# Recognition of an acyl-CoA thioester hydrolase by a minibinder

The binder covered a surface of an Actinomycetes acyl-CoA thioester hydrolase formed by a strand running into a loop, a second loop rich in proline, and part of a helix. This surface offered nonpolar side chains and exposed backbone, interspersed with charged groups.

Target sequence: MCQKGGIATVASESFRVPLRWRDLDNQGHVYHAEYLTLFDQARTAWLHSSLGVRNPDEYVIARIEIDYLDELVVEIAGPPAVDVSFTIEKLGNKSVTTRETMTRPDGTQVATASTVLLMWDRDTRRTRRLSTEERSLIIPYLSSVRSEP

Starting binder, 83 residues: GPPYDYPSPEEFDRVWEDMLRDFLEEKRANPGLSADELRRRLLARARARHPGSLALQEMIDDSIEFIVRGVNRPDAEAYLARQ

Structure prediction before any mutation:
Amino acid sequence: MCQKGGIATVASESFRVPLRWRDLDNQGHVYHAEYLTLFDQARTAWLHSSLGVRNPDEYVIARIEIDYLDELVVEIAGPPAVDVSFTIEKLGNKSVTTRETMTRPDGTQVATASTVLLMWDRDTRRTRRLSTEERSLIIPYLSSVRSEP
Amino acid sequence: GPPYDYPSPEEFDRVWEDMLRDFLEEKRANPGLSADELRRRLLARARARHPGSLALQEMIDDSIEFIVRGVNRPDAEAYLARQ
């Protein structure tokens, strides 16, 4: 396996998701349930742009674990957004487990998530295997190399 | 479906900073404007300055309330000076 010997590091591009005023409570904090929506918006963009997943019907969410690490507030003058980055903790035959990190524009980490995606075939209404192409697109995001044929 | 091309952090920051500068100019020049008129003027200016993609226009639309309702302070000037 040449992943360790290459100069490539784990891919970790960020997706900046705009906040909406409606996401804030009266104290200017983002309500905890909205973190799920923010992660979901970023994950959808990441899946589309980086892994070629065109339709959310191509997967289902099997599990999400979220750690809330700091409050998410919008500084009055700061950009009203969060940044979310993605790595892959585990790649199975039919599943992808992500590590997702949400930061404020000032760099403060406010949450992390671990999300299990199961690949889905809408026509048969069953889980499906990752294609060879999907696997090749995913490999740069693996935080540790683990693949199963 | 719609494209999933969120602006880069750098593009977002640039647009946001321009919107803040426009806000400070309008506040200084027209301190008595209603929130609705301020919103209208700032949206028009931001859209003219940044005519880009649909995603960018949606970002501007989402951000305006943070300016009209939330940003009204000397900290906007301090923030811009740090950038």

All structures and outcomes were computed rather than measured, so every statement about binding is a prediction. Each round changed the best design so far and was compared with it.

## 1. Trp16Phe

Predicted affinity fell with Trp16Phe, in the binder's first helix. Tryptophan had lain against the target's Ala77–Pro80 loop, hydrogen-bonding to the backbone of Ala77 and Gly78. Phenylalanine, smaller and without a ring NH, lost those bonds and the Ala77 contact, which probably explained the decline.

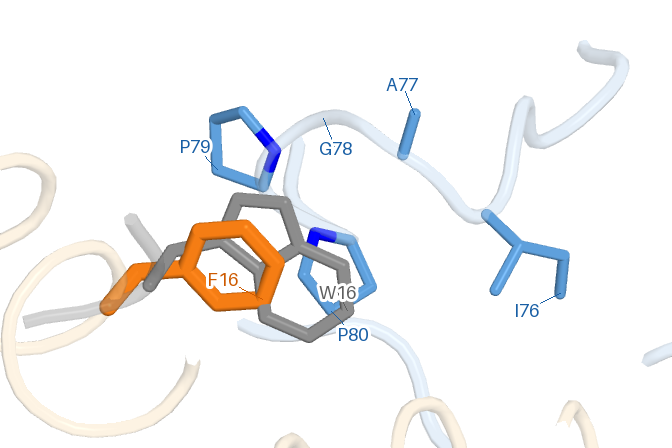
Trp16Phe beside target Ile76 through Pro80, with the old side chain gray, the new one orange and target residues blue. In every panel, a dashed line is a polar contact in that particular model; only those that persist from model to model count as bonds in the text.

## 2. Phe66Tyr

Phe66Tyr, in the third helix, was computed to be unfavorable. Tyrosine kept the ring's contacts with target Leu19, Arg20, Trp21, Leu24, Val74 and Pro80 and added a hydrogen bond to the Leu19 backbone. Burying a hydroxyl in this largely nonpolar site may have cost more than the bond returned.

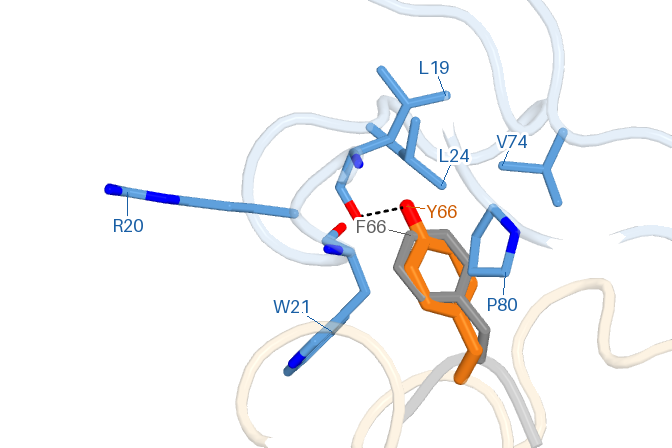
Phe66Tyr among target Leu19, Arg20, Trp21, Leu24, Val74 and Pro80.

## 3. Tyr79Val

With Tyr79Val, in the fourth helix, the design was expected to be a weaker binder. Tyrosine had covered target Ala77, Gly78 and Pro79, whereas valine, apparently too short, made no lasting contact. Binder Trp16 also lost its bond to target Gly78.

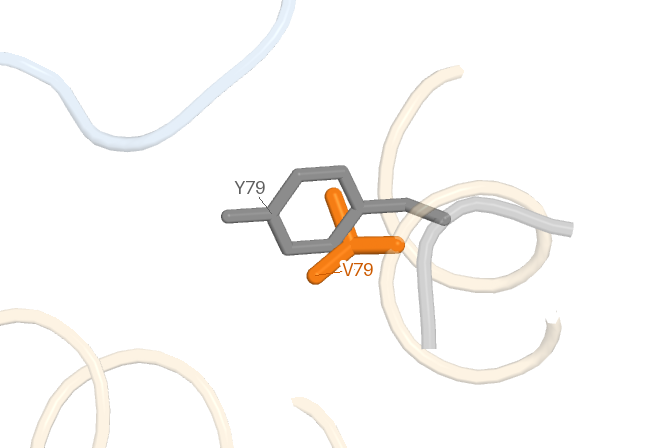
Tyr79Val, with the old binder laid onto the new pose and no target residue near enough to draw.

## 4. Pro9Ser

Pro9Ser, in the first helix, was predicted to bind more tightly and became the best design so far. Proline had rested on target Arg16; serine's hydroxyl instead hydrogen-bonded to target Asp83. Binder Arg82 also gained a salt bridge to target Glu75, and other contacts shifted, so the benefit may not have been purely local.

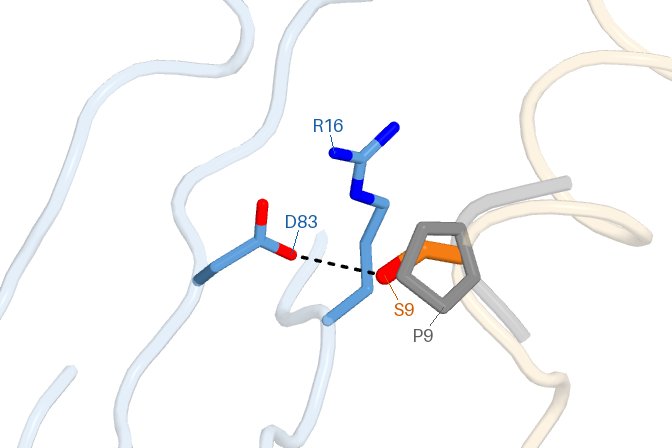
Pro9Ser near target Arg16 and Asp83.

## 5. Phe12Ala

Predicted affinity fell sharply with Phe12Ala. From the first helix, phenylalanine had spanned target Arg16, Pro18, Pro79, Pro80 and Ala81, and alanine held none of them. Binder Trp16 also lost its hold on target Ala77, suggesting that the two rings supported each other.

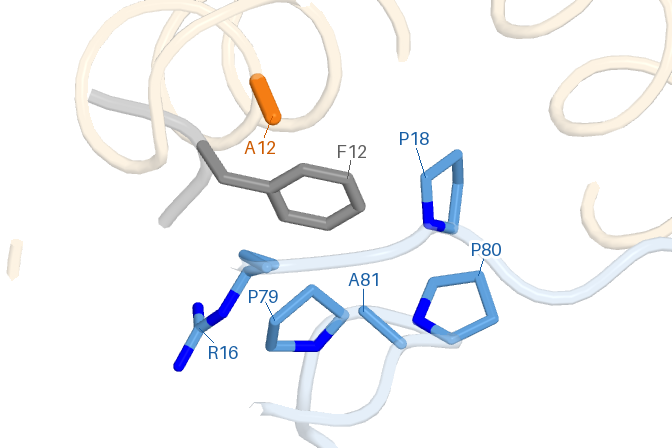
Phe12Ala facing target Arg16, Pro18, Pro79, Pro80 and Ala81.

## 6. Arg69Tyr

Arg69Tyr, in the third helix, left predicted affinity essentially unchanged and was not retained. Both side chains lay against target Trp21, so an aromatic ring seemed to cover that indole about as well as arginine did.

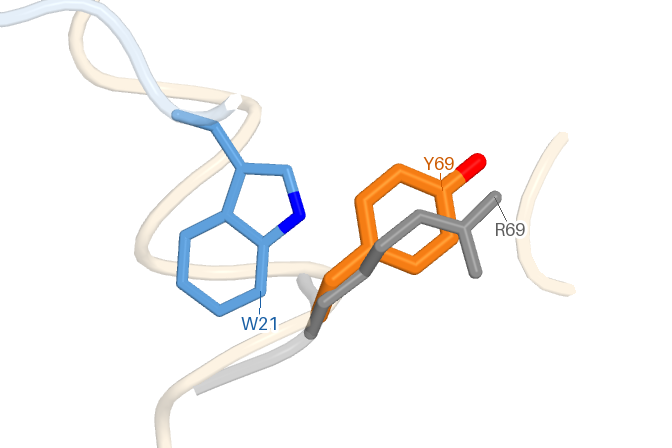
Arg69Tyr against target Trp21.

## 7. Phe12Ala/Asp13Ser

The Phe12Ala/Asp13Ser pair was computed to be strongly unfavorable. Both small replacements only grazed target Arg16 and Pro79, giving up the ring's packing and the salt bridge from binder Asp13 to target Arg16. Phe12Ala alone had already caused a large predicted loss, leaving the bridge's value unresolved.

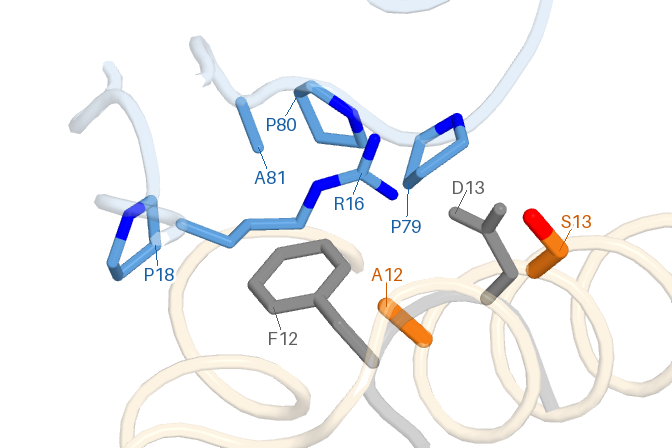
Phe12Ala/Asp13Ser opposite target Arg16, Pro18, Pro79, Pro80 and Ala81.

## 8. Ser9Asp/Arg69Val/Ala76Phe

Ser9Asp/Arg69Val/Ala76Phe was predicted to bind much more weakly. Asp9 formed a salt bridge with target Arg16 but placed a negative charge beside target Asp83, serine's former partner. Val69 and the fourth helix's Phe76 both touched target Trp21. The binder shifted, and its Trp16 lost target Ala77. No single change could be blamed.

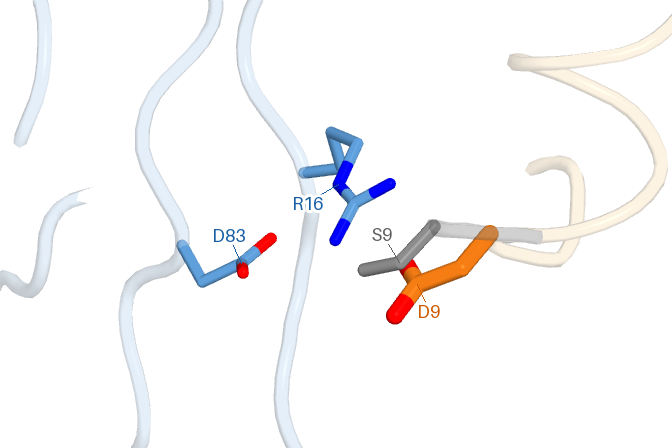
Ser9Asp with target Arg16 and Asp83.

## 9. Pro7Ile/Asp75Ala

Predicted affinity rose with Pro7Ile/Asp75Ala, which became the best design so far. Ile7, in the opening loop, brushed target Arg16, where proline had made no steady contact. In the fourth helix, Ala75 kept aspartate's contact with target Ile76. Removing a charge beside that nonpolar side chain may have helped, but neither change was tested alone.

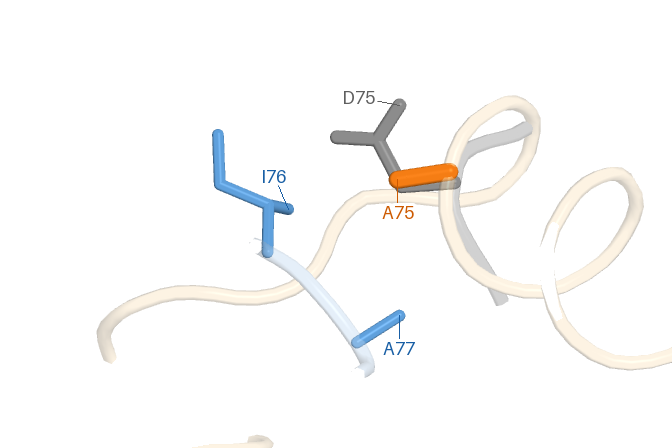
Asp75Ala beside target Ile76 and Ala77.

## 10. Asp62Gly/Glu65Ile

Asp62Gly/Glu65Ile, both in the third helix, made no appreciable difference to predicted affinity and was set aside. Glycine gave up a salt bridge with target Arg20, while isoleucine replaced glutamate against target Trp21. Either the bridge contributed little or the two changes offset each other.

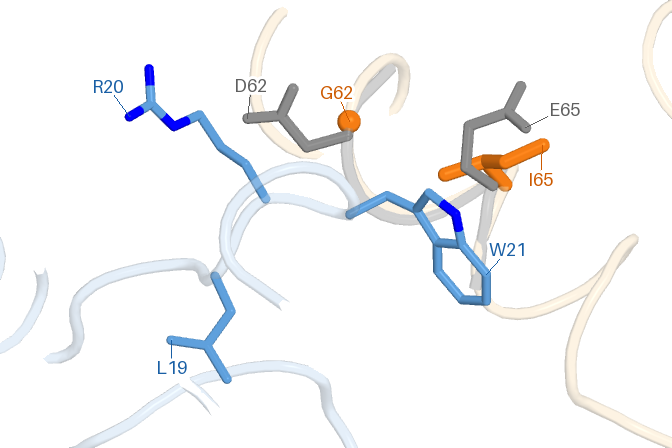
Asp62Gly/Glu65Ile near target Leu19, Arg20 and Trp21.

## 11. Phe66Asn/Arg69Gly/Ala76Arg

The Phe66Asn/Arg69Gly/Ala76Arg variant was expected to be a far weaker binder. It could not be placed reliably on the target, so its contacts were unknown. Removing both the Phe66 ring and Arg69's cover of target Trp21 plausibly undermined the interface, though the new Arg76 could also have contributed.

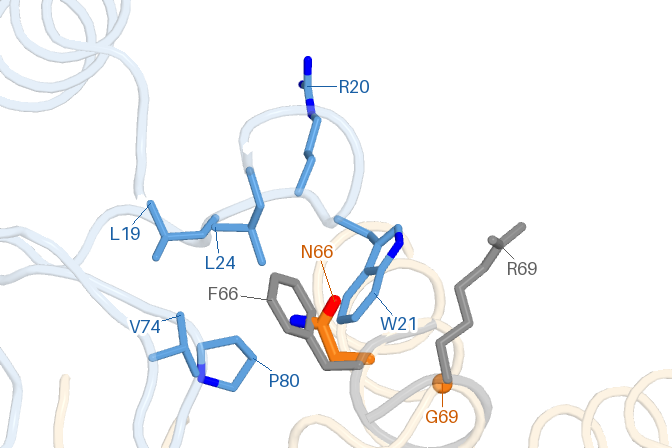
Phe66Asn/Arg69Gly, laid onto the earlier design's pose, with target Leu19, Arg20, Trp21, Leu24, Val74 and Pro80.

## 12. Asp62Met/Phe66Tyr/Tyr79Lys

Predicted affinity fell steeply with Asp62Met/Phe66Tyr/Tyr79Lys. Met62 traded the salt bridge for packing against target Pro18 and Arg20. Tyr66 hydrogen-bonded to the backbone of target Leu19 and Trp21 but no longer packed against Leu19 or Arg20, and Lys79 left the target's proline-rich loop. Rounds 2 and 3 suggested that costs at both aromatic positions had accumulated.

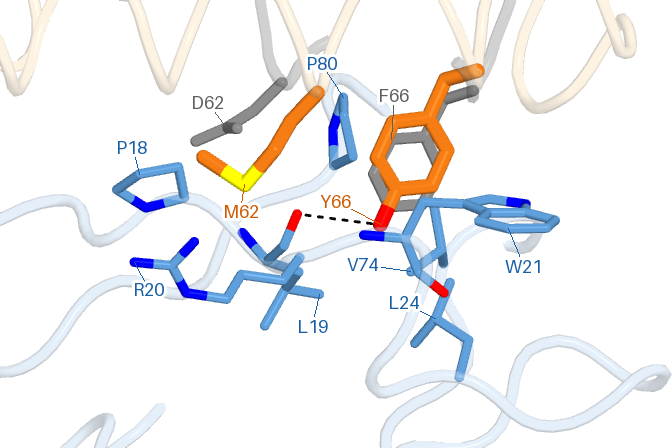
Phe66Tyr and Asp62Met beside target Pro18 through Trp21, Leu24, Val74 and Pro80.

## 13. Ser9Asp

On its own, Ser9Asp was computed to be unfavorable. Aspartate reached the backbone of target Arg16 with a hydrogen bond but gave up serine's bond to target Asp83. Repulsion between the neighboring carboxylates, also brought together in round 8, was the likely cause.

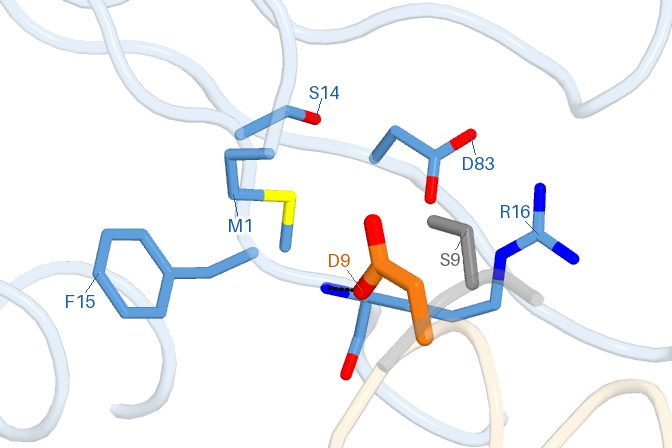
Ser9Asp amid target Met1, Ser14, Phe15, Arg16 and Asp83.

## 14. Ser9Ala/Asp62Ala/Gly70Gln

Ser9Ala/Asp62Ala/Gly70Gln was predicted to bind more tightly and became the best design so far. Ala9 stayed against target Arg16 without bonding to Asp83, and Ala62 gave up the bridge to target Arg20. At the end of the third helix, Gln70 packed against target Trp21 and Ile76, which glycine had scarcely reached. That packing, or alanine's preference for helices, may have outweighed the lost polar bonds, but the contributions were not separated.

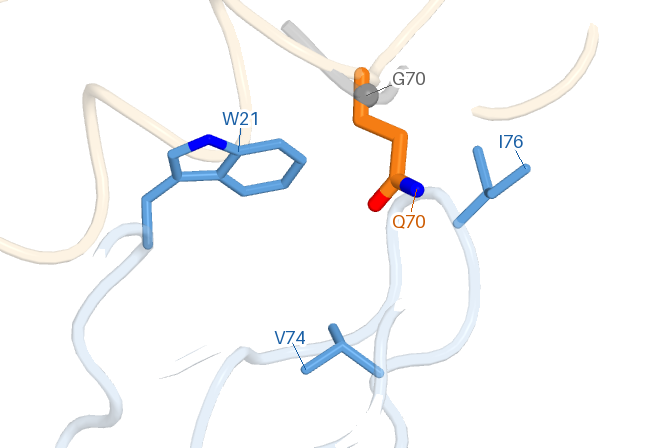
Gly70Gln with target Trp21, Val74 and Ile76.

## 15. Trp16Leu

With Trp16Leu, the design was expected to be a much weaker binder. Leucine touched only target Pro79 and could not replace the hydrogen bond to the Ala77 backbone. Binder Phe12 also lost target Pro80. Together with round 1, this suggested that the loop needed both the indole's breadth and its NH.

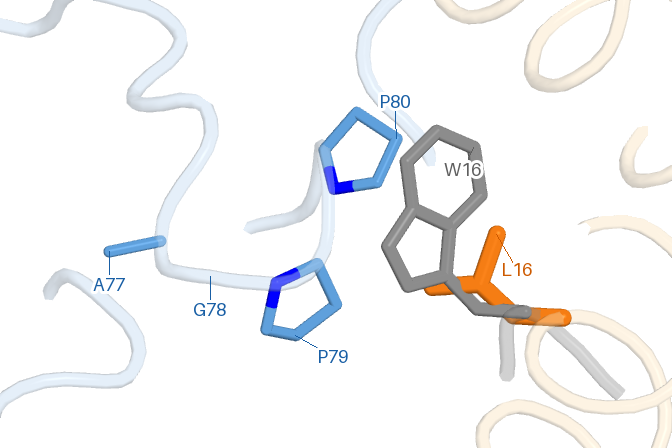
Trp16Leu against target Ala77 through Pro80.

## 16. Pro2Gly/Phe12Trp/Gln70Phe

Predicted affinity fell with Pro2Gly/Phe12Trp/Gln70Phe. Binder position 2 made no stable contact before or after. Trp12 gained target Val17 but lost Pro79 and Pro80, while Phe70 added target Val74 to glutamine's contacts. A poorer fit of the larger ring at position 12 was a plausible cause, though it was not isolated.

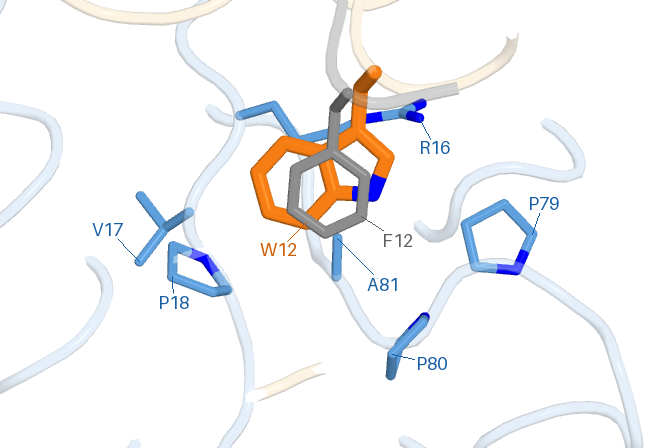
Phe12Trp among target Arg16, Val17, Pro18, Pro79, Pro80 and Ala81.

## What the target asks of a binder

The best design overall came from round 14 and carried Pro7Ile/Pro9Ala/Asp62Ala/Gly70Gln/Asp75Ala relative to the start. Its modeled interface was confident, and it was predicted to bind far more tightly than the starting design.

Final binder: GPPYDYISAEEFDRVWEDMLRDFLEEKRANPGLSADELRRRLLARARARHPGSLALQEMIDASIEFIVRQVNRPAAEAYLARQ

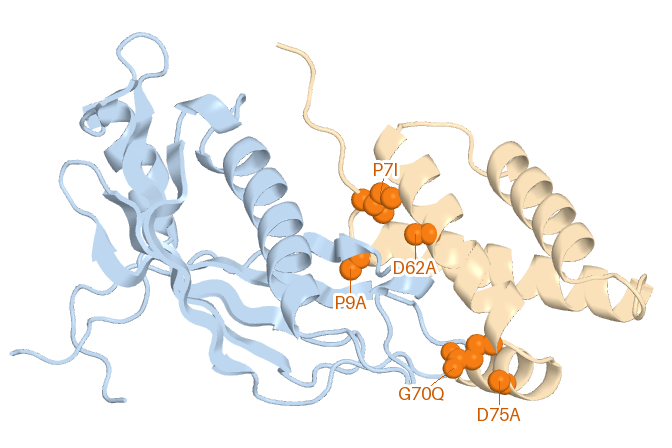
The final complex, with the target pale blue, the binder pale orange and side chains that differ from the start as orange spheres.

The predictions favored keeping the binder's aromatic core. Phe12 joined the target's strand to its proline-rich loop, Trp16 covered that loop and bonded to its backbone, Tyr79 lay along it, and Phe66 filled the site beside target Trp21. Smaller side chains at these positions, or a hydroxyl on Phe66, lowered predicted affinity.

Around this core, the predictions favored a small, uncharged residue at binder position 9 and disfavored an acid there, next to target Asp83. Positions 62, 65 and 69 appeared more tolerant, and the salt bridge to target Arg20 seemed dispensable. Gln70 and Ala75, both against target Ile76, belonged to favorable combinations, as did Ile7. The main thing to avoid was trading close aromatic packing for extra polar bonds.